Substitutions in a nanobody designed against a DUF4279 domain-containing protein

The starting design is a nanobody that lies across the strands of a DUF4279 domain-containing protein, touching it with all three CDR loops and part of its framework. Every structure and outcome here is a computed prediction, and none has been measured in an experiment.

The target, possibly one domain of the full protein: MYPYDYRISLVVQHPVCSSADIAARLGLERGFFRDVGTDLLDGDGHLIRVHGFTRVSFELAAGKDGWLMDAWPQVVEILQARLGVIQALNQEGAEIGLRIAVFGKQAWAGFVLDDALVKLMADLRLGFHVETYFPDPPADPGTDDDA

The starting design: QVQLQESGGGLVQAGGSLRLSCAASERTFDIFAIGWFRQGPGKEREFAAAIRLSSGRTYYADSVKGRFTISRDNDKNTVYLQMNSLKPDDTAVYYCAADAFALRNNIDNDELYDYWGQGTQVTVSS

The two are predicted to dock like this:
Amino acid sequence: MYPYDYRISLVVQHPVCSSADIAARLGLERGFFRDVGTDLLDGDGHLIRVHGFTRVSFELAAGKDGWLMDAWPQVVEILQARLGVIQALNQEGAEIGLRIAVFGKQAWAGFVLDDALVKLMADLRLGFHVETYFPDPPADPGTDDDA
Amino acid sequence: QVQLQESGGGLVQAGGSLRLSCAASERTFDIFAIGWFRQGPGKEREFAAAIRLSSGRTYYADSVKGRFTISRDNDKNTVYLQMNSLKPDDTAVYYCAADAFALRNNIDNDELYDYWGQGTQVTVSS
Repeated sequence: MYPYDYRISLVVQHPVCSSADIAARLGLERGFFRDVGTDLLDGDGHLIRVHGFTRVSFELAAGKDGWLMDAWPQVVEILQARLGVIQALNQEGAEIGLRIAVFGKQAWAGFVLDDALVKLMADLRLGFHVETYFPDPPADPGTDDDA
Repeated sequence: QVQLQESGGGLVQAGGSLRLSCAASERTFDIFAIGWFRQGPGKEREFAAAIRLSSGRTYYADSVKGRFTISRDNDKNTVYLQMNSLKPDDTAVYYCAADAFALRNNIDNDELYDYWGQGTQVTVSS
């Protein structure tokens, strides 16, 4: 199995809590974030909208020339230390998930989930989102984008 | 934070073409989708086109289908909107927007895009 680069993030969408409050409760450093109730303006200062939800990401693990399976113990440890907070966020109406990015270098990439990880994700009602990014095929006249 | 910069707007005669660009400040590895939205004079903002950056799959509003083409340059973190056969009704401010959270499937809903550019004016004269 060829190694790849990867990132694993916890993503929280919350109807009322700010991203700073969510980060403090989780004890994690924010990545991307937008807070509920803040204005999104265009270049002339006109209101596009008021954000209806907070969205925030937290990097749990990242690897270079490796495999997702080697990161699972770290992800499990982080989540298990935070069971109560994640359950409270769910009760408040949050949508919470793991976002996994795989940066493939070869023709394929793969990973295995074990029963303990699957059970933990189910108990915490985590979404599981995987996006894969592979290099474009070698240049030739017939290569096109997916349509 | 994701910062988006639109360029390529301007004045063009009806039947002409323009290409808009949307450059992201970061590598697009953490961006799920880029969408183009537009707001004409006295109109509500509407969806024009989007691309899913993982697959390259493209989506178009009915009003632009067959005339507009969205594409990406993976090496430059840039998305393009090629606008052909332009009509006066295409006159609008065009915004690119990014979804960095991937929690949804509704790529044409502007509420799912949390990072927006400043907009670029496109004016189509008769």

Numbering is sequential along each chain and follows no antibody scheme. Residues belong to the binder unless marked as the target's. CDR3 sets Phe101 and Leu103 against target Val11, and Asp114 against target Arg34 and Arg55. CDR1 and CDR2 reach target Phe103, Glu131 and Tyr133, while framework Trp116 rests on target Leu40 and Ile48. Each variant is compared with the parent sequence, meaning the best design so far.

The first variant changes Arg104 to Pro, Leu112 to Ser, Tyr113 to Arg and Tyr115 to Asn, all in CDR3. Arg104 only grazes the target, Leu112 and Tyr113 make backbone hydrogen bonds to target Arg55 and Arg49, and Tyr115 leans on target Phe32. It ranks far worse, with no reliable pose. Constraining the loop with proline while removing three hydrophobic side chains may disturb its shape.

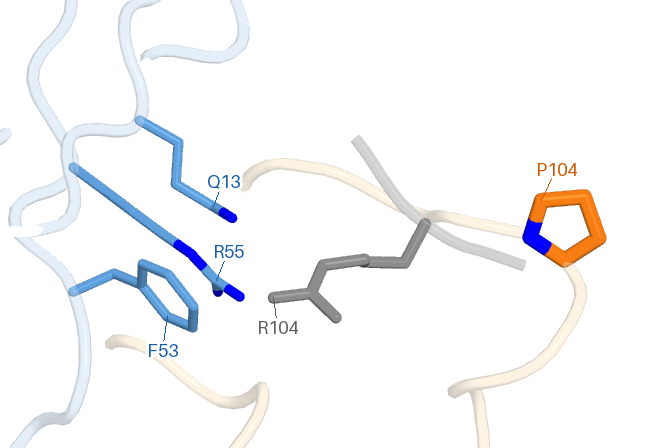
Arg104 (gray) to Pro (orange), overlaid on the earlier pose, with target Gln13, Phe53 and Arg55 in blue. Dashes in these pictures mark polar contacts in a single prediction; some don't hold up in repeat predictions, and the text doesn't count them.

The next variant combines Phe32 to Arg in CDR1 with Tyr113 to Arg. Phe32 lies against target Glu131, and the Tyr113 backbone bonds to target Arg49. The predicted effect is negative, and the binder cannot be placed with confidence. Added positive charge may suit this arginine-rich face poorly.

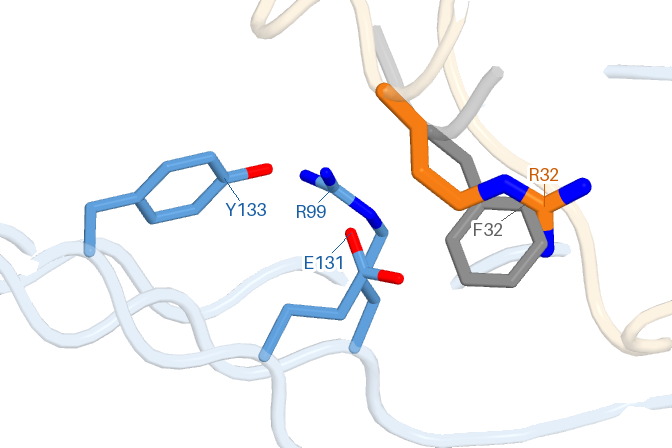
Binder Phe32 to Arg, beside target Arg99, Glu131 and Tyr133.

Phe29 to Tyr in CDR1 comes with Arg104 to Ser. Phe29 rests on target Phe103, while Arg104 brushes target Gln13 and Phe53. This variant ranks better and becomes the parent sequence. Tyr29 only grazes target Arg7 and Ser104 has no lasting contact, but Phe32 gains target Arg99 and Leu103 gains target Arg55. The benefit may be indirect, and neither substitution can be credited alone.

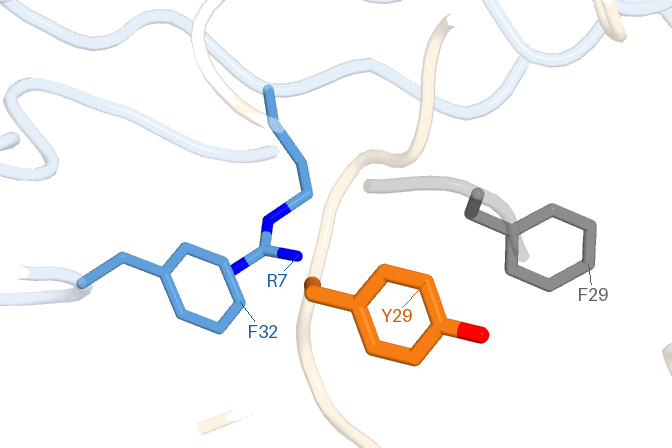
Phe29 to Tyr, with the old binder overlaid on the new pose, near target Arg7 and Phe32.

In CDR3, Ala100 to Tyr is paired with Asp114 to Gln. Ala100 scarcely reaches target Arg99, whereas Asp114 touches target Arg34 and forms a salt bridge with target Arg55. The pair is expected to hurt. Tyr100 meets target Phe32 and Gln114 still touches both arginines, but a neutral amide cannot keep the salt bridge, which is the likely cost.

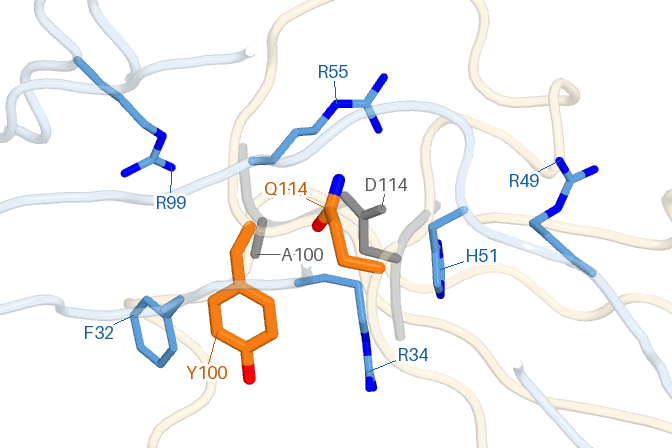
Asp114 to Gln and Ala100 to Tyr, among target Phe32, Arg34, Arg55 and Arg99.

Another variant carries Thr28 to Asp, Asp30 to Tyr, Phe101 to Tyr and Leu103 to Ala. In CDR1, Thr28 brushes target Phe32 and Asp30 pairs with target Arg7. Phe101 covers target Val11, Phe32, Arg55 and Val56, and Leu103 touches target Val11, Gln13 and Arg55. The set ranks worse. Tyr30 finds target Phe103 and Tyr133, and Tyr101 keeps most of the ring's contacts, but Ala103 hardly reaches the surface. The lost leucine packing or salt bridge could be responsible.

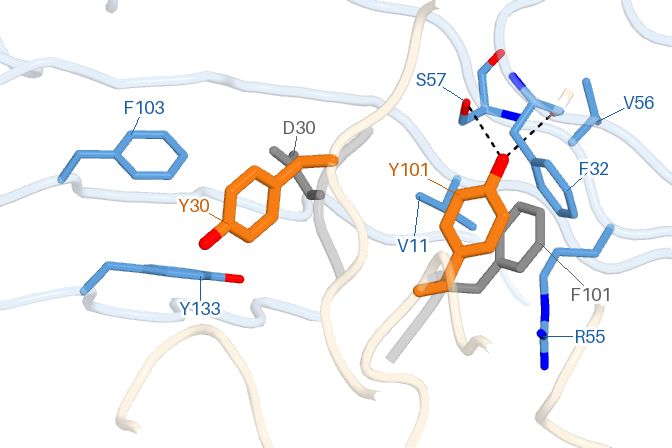
Phe101 to Tyr and Asp30 to Tyr, with target Val11, Phe32, Arg55, Phe103 and Tyr133.

Leu103 to Ile, on its own, reshapes the side chain lying on target Val11, Gln13 and Arg55. The predicted effect is neutral, so leucine stays. Ile103 keeps firm contact only with target Gln13, while Gln1 picks up target Phe33. A hydrophobic residue of equal size appears tolerable.

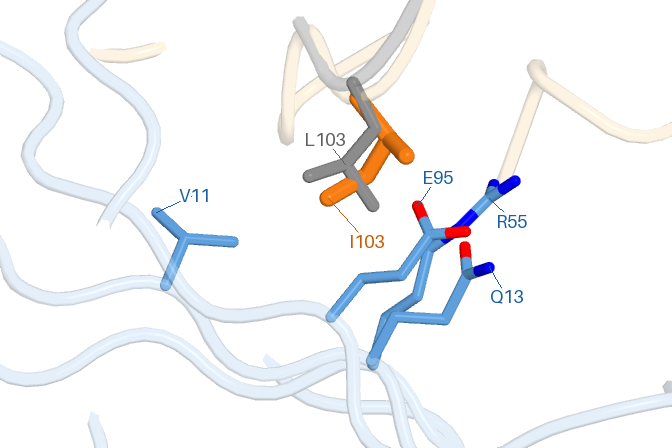
Leu103 to Ile, near target Val11, Gln13, Arg55 and Glu95.

Asp30 to Ile, Arg52 to Ser, Leu53 to Met and Phe101 to Asn span all three loops. Asp30 and Arg52 form salt bridges with target Arg7 and Glu131, Leu53 grazes target Tyr133, and Phe101 covers the patch around target Val11. The variant ranks about the same and is not kept. The pose shifts, with Ile30 against target Arg7, Ala101, Phe103 and Tyr133, Ser52 free, and Asn101 touching only target Phe32. The isoleucine packing and a new salt bridge from Asp99 to target Arg99 may offset the losses.

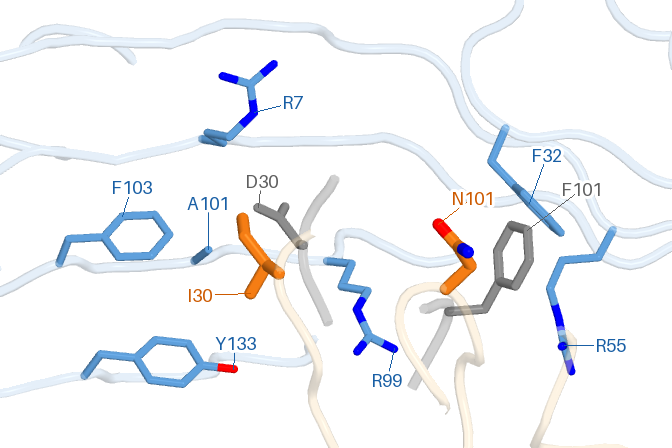
Phe101 to Asn and Asp30 to Ile, with target Arg7, Phe32, Ala101, Phe103 and Tyr133.

Next come Tyr29 to Asn, Phe101 to Met, Asp110 to Asn and Tyr115 to His. Tyr29 brushes target Arg7, Phe101 and Tyr115 both press on target Phe32, and the Asp110 backbone bonds to target Arg49. Together they are expected to reduce affinity sharply. No dependable pose emerges, so the loss of three large aromatic side chains is only a possible cause.

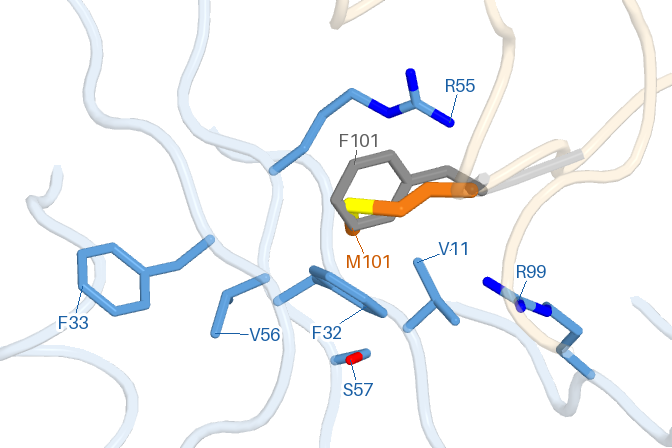
Phe101 to Met, among target Val11, Phe32, Arg55 and Val56.

A variant confined to CDR3 changes Phe101 to Glu, Leu103 to Trp, Asp110 to Tyr and Asp114 to His. The first two old residues share target Val11, and the aspartates engage target Arg49 and Arg55. The predicted effect is strongly negative, and the pose is uncertain. Charge on a hydrophobic patch, crowding by tryptophan and a missing salt bridge could each contribute.

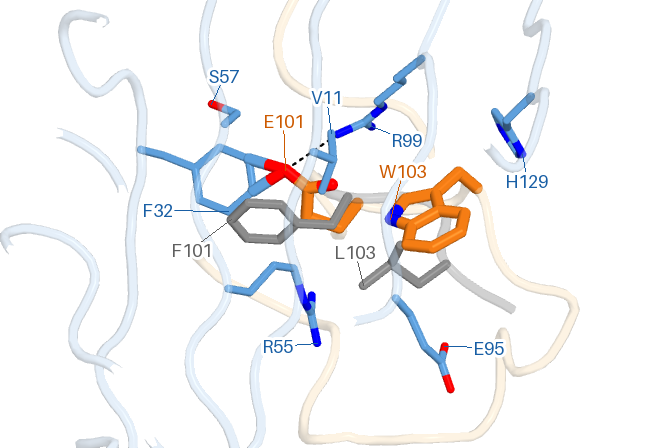
Phe101 to Glu and Leu103 to Trp, with target Val11, Phe32, Arg55, Glu95 and His129.

Phe32 to Gln is tried with Ser54 to Thr in CDR2. Phe32 lies on target Arg99, His129 and Glu131, and Ser54 hydrogen-bonds to target Glu131 and touches target Tyr133. This variant ranks worse. Thr54 preserves the serine's contacts, while Gln32 trades its packing for a hydrogen bond to target Tyr133, making the lost ring the likelier cause.

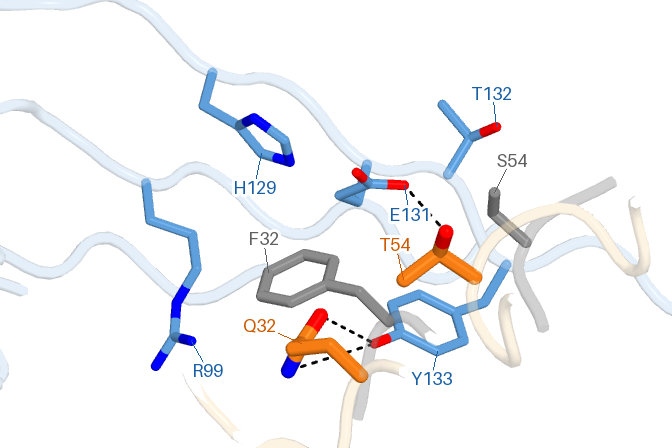
Binder Ser54 to Thr and Phe32 to Gln, beside target Arg99, His129, Glu131 and Tyr133.

Leu103 to Val takes one carbon from the residue touching target Val11, Gln13 and Arg55. The substitution is expected to hurt. Val103 only skims target Val11 and Arg55. Since isoleucine is also beta-branched and is tolerated, shorter reach is a more plausible explanation than branching.

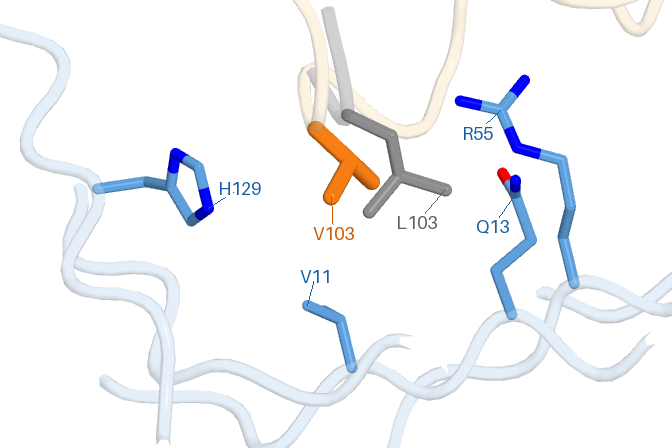
Leu103 to Val, near target Val11, Gln13, Arg55 and His129.

Asp114 to Asn alters the residue that touches target Arg34 and pairs with target Arg55. It ranks far worse, leaving no trustworthy pose. Asparagine has nearly the shape of aspartate without its charge, so the charge probably matters, consistent with the variants carrying glutamine or histidine here.

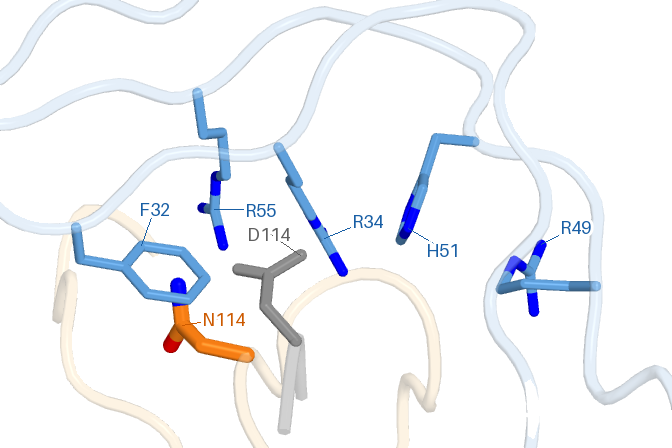
Asp114 to Asn, among target Phe32, Arg34, Arg49 and Arg55.

Glu111 to Asp is combined with Tyr115 to His. The Glu111 backbone bonds to target Arg55, and Tyr115 rests on target Phe32 and Arg34. The predicted effect is negative. In a shifted pose, Asp111 gains a salt bridge to target Arg49, but His115 scarcely meets target Phe32 and Leu103 leaves target Gln13 and Arg55. Lost packing may outweigh the new charge pair.

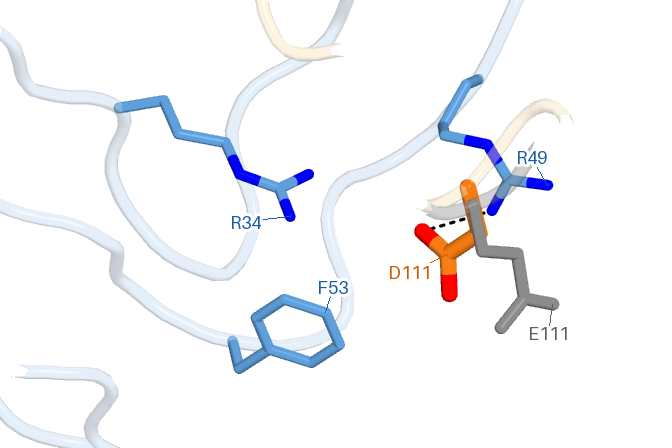
Glu111 to Asp, with target Arg34, Arg49 and Phe53.

Glu111 to Asp appears again, now with Asp99 to Glu, Asn106 to Ile and Leu112 to Tyr. Asp99 and Asn106 have no stable target contact, while Glu111 bonds to target Arg55 and Leu112 grazes it. The combination is expected to enhance affinity, and all four enter the parent sequence. The longer Glu99 forms a salt bridge with target Arg55, and Asp111 pairs with target Arg34 and Arg49. Tyr112 lies on target Phe53, and Ile106 remains free. Acids matched to the arginine cluster, together with aromatic packing, probably explain the gain, though no single substitution is isolated.

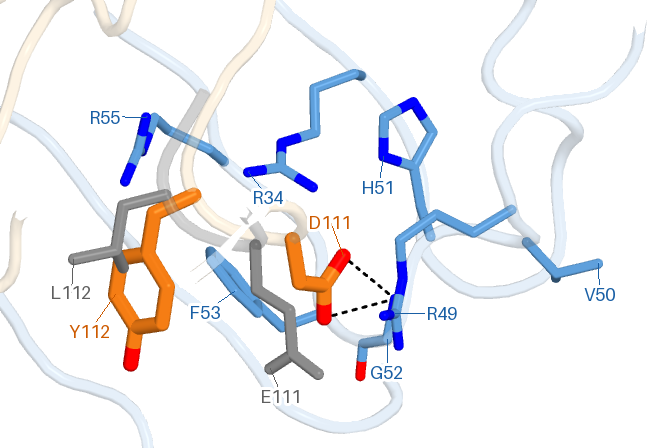
Glu111 to Asp and Leu112 to Tyr, with target Arg34, Arg49, Gly52, Phe53 and Arg55.

Ala100 to Val enlarges a residue whose backbone now bonds to target Arg55. It ranks better and is carried forward. Val100 keeps that bond and adds contact with target Phe32, while Tyr29 gains hydrogen bonds to the backbone of target Gly31 and Phe32. The two extra methyl groups seem to fill space beside the target's ring.

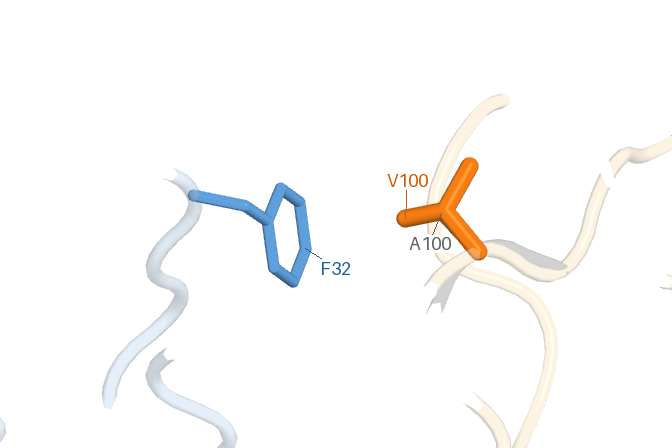
Ala100 to Val, beside target Phe32.

Ile34 to Met in CDR1 and Leu53 to Ile in CDR2 change residues with no persistent target contact. The ranking is essentially unchanged, and the parent sequence stays. Met34 remains off the interface, Ile53 just brushes target Tyr133, and Tyr29 loses its new hydrogen bonds, suggesting that these contribute little.

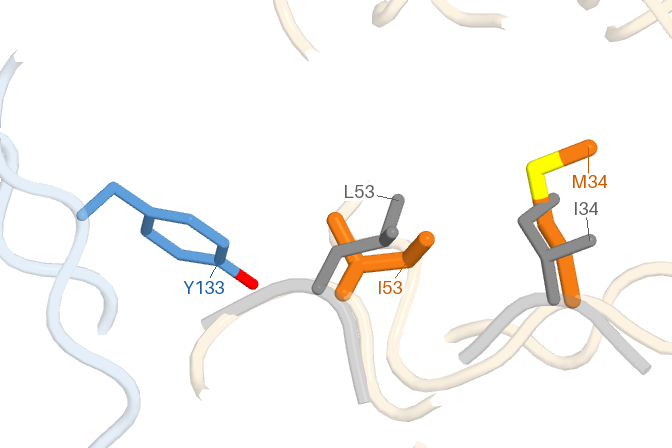
Leu53 to Ile and Ile34 to Met, with target Tyr133.

Leu103 to Ser replaces a side chain that now contacts target Val11, Gln13, Glu95, Ile96, Gly97 and His129. It is expected to reduce affinity greatly. Ser103 offers only a hydrogen bond to target Gln13. As the alanine and valine variants also suggest, a small residue probably leaves this surface poorly covered.

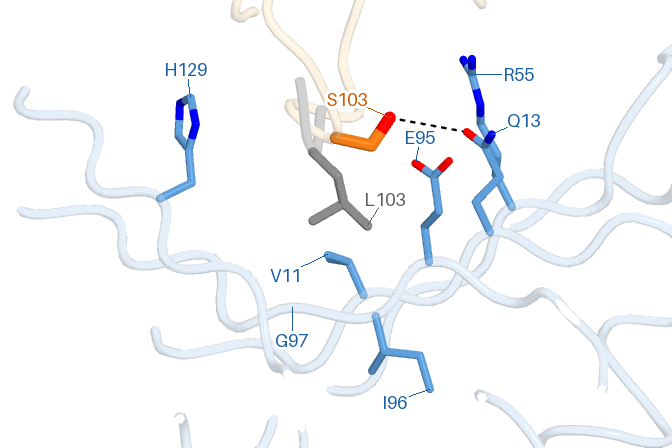
Leu103 to Ser, among target Val11, Gln13, Glu95, Gly97 and His129.

The best design overall carries Phe29 to Tyr, Asp99 to Glu, Ala100 to Val, Arg104 to Ser, Asn106 to Ile, Glu111 to Asp and Leu112 to Tyr. It ranks far better than the start, and its interface is predicted with confidence.

Its sequence: QVQLQESGGGLVQAGGSLRLSCAASERTYDIFAIGWFRQGPGKEREFAAAIRLSSGRTYYADSVKGRFTISRDNDKNTVYLQMNSLKPDDTAVYYCAAEVFALSNIIDNDDYYDYWGQGTQVTVSS

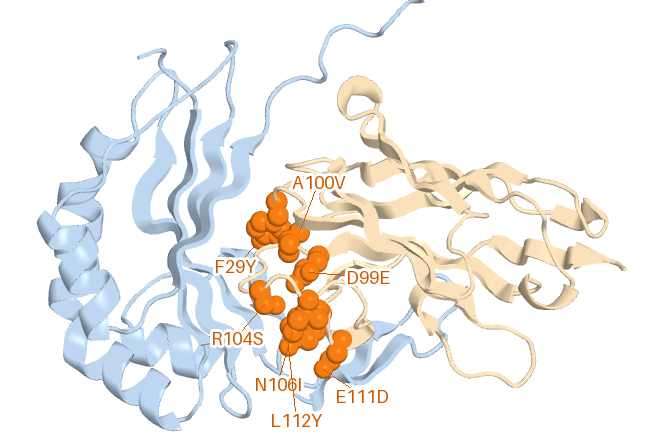
The whole final complex, with the target pale blue, the binder pale orange and side chains that differ from the start as orange spheres.

Against this target, the predictions favor a CDR3 that presents acids to target Arg34, Arg49 and Arg55. Asp114 has the clearest support, with Glu99 and Asp111 favored as part of a group. They also favor hydrophobic side chains of the appropriate size: valine at 100 against target Phe32, and leucine at 103 across the strands, where isoleucine is tolerated in an earlier parent.

Aromatic residues at binder positions 32, 101, 112 and 115 complete the modelled packing, although the evidence comes from combined substitutions, and one variant loses Phe101 at no net cost. The predictions argue most directly against neutralizing position 114 or shrinking position 103, and more tentatively against placing arginine at 113 or replacing Tyr115 with a smaller polar residue.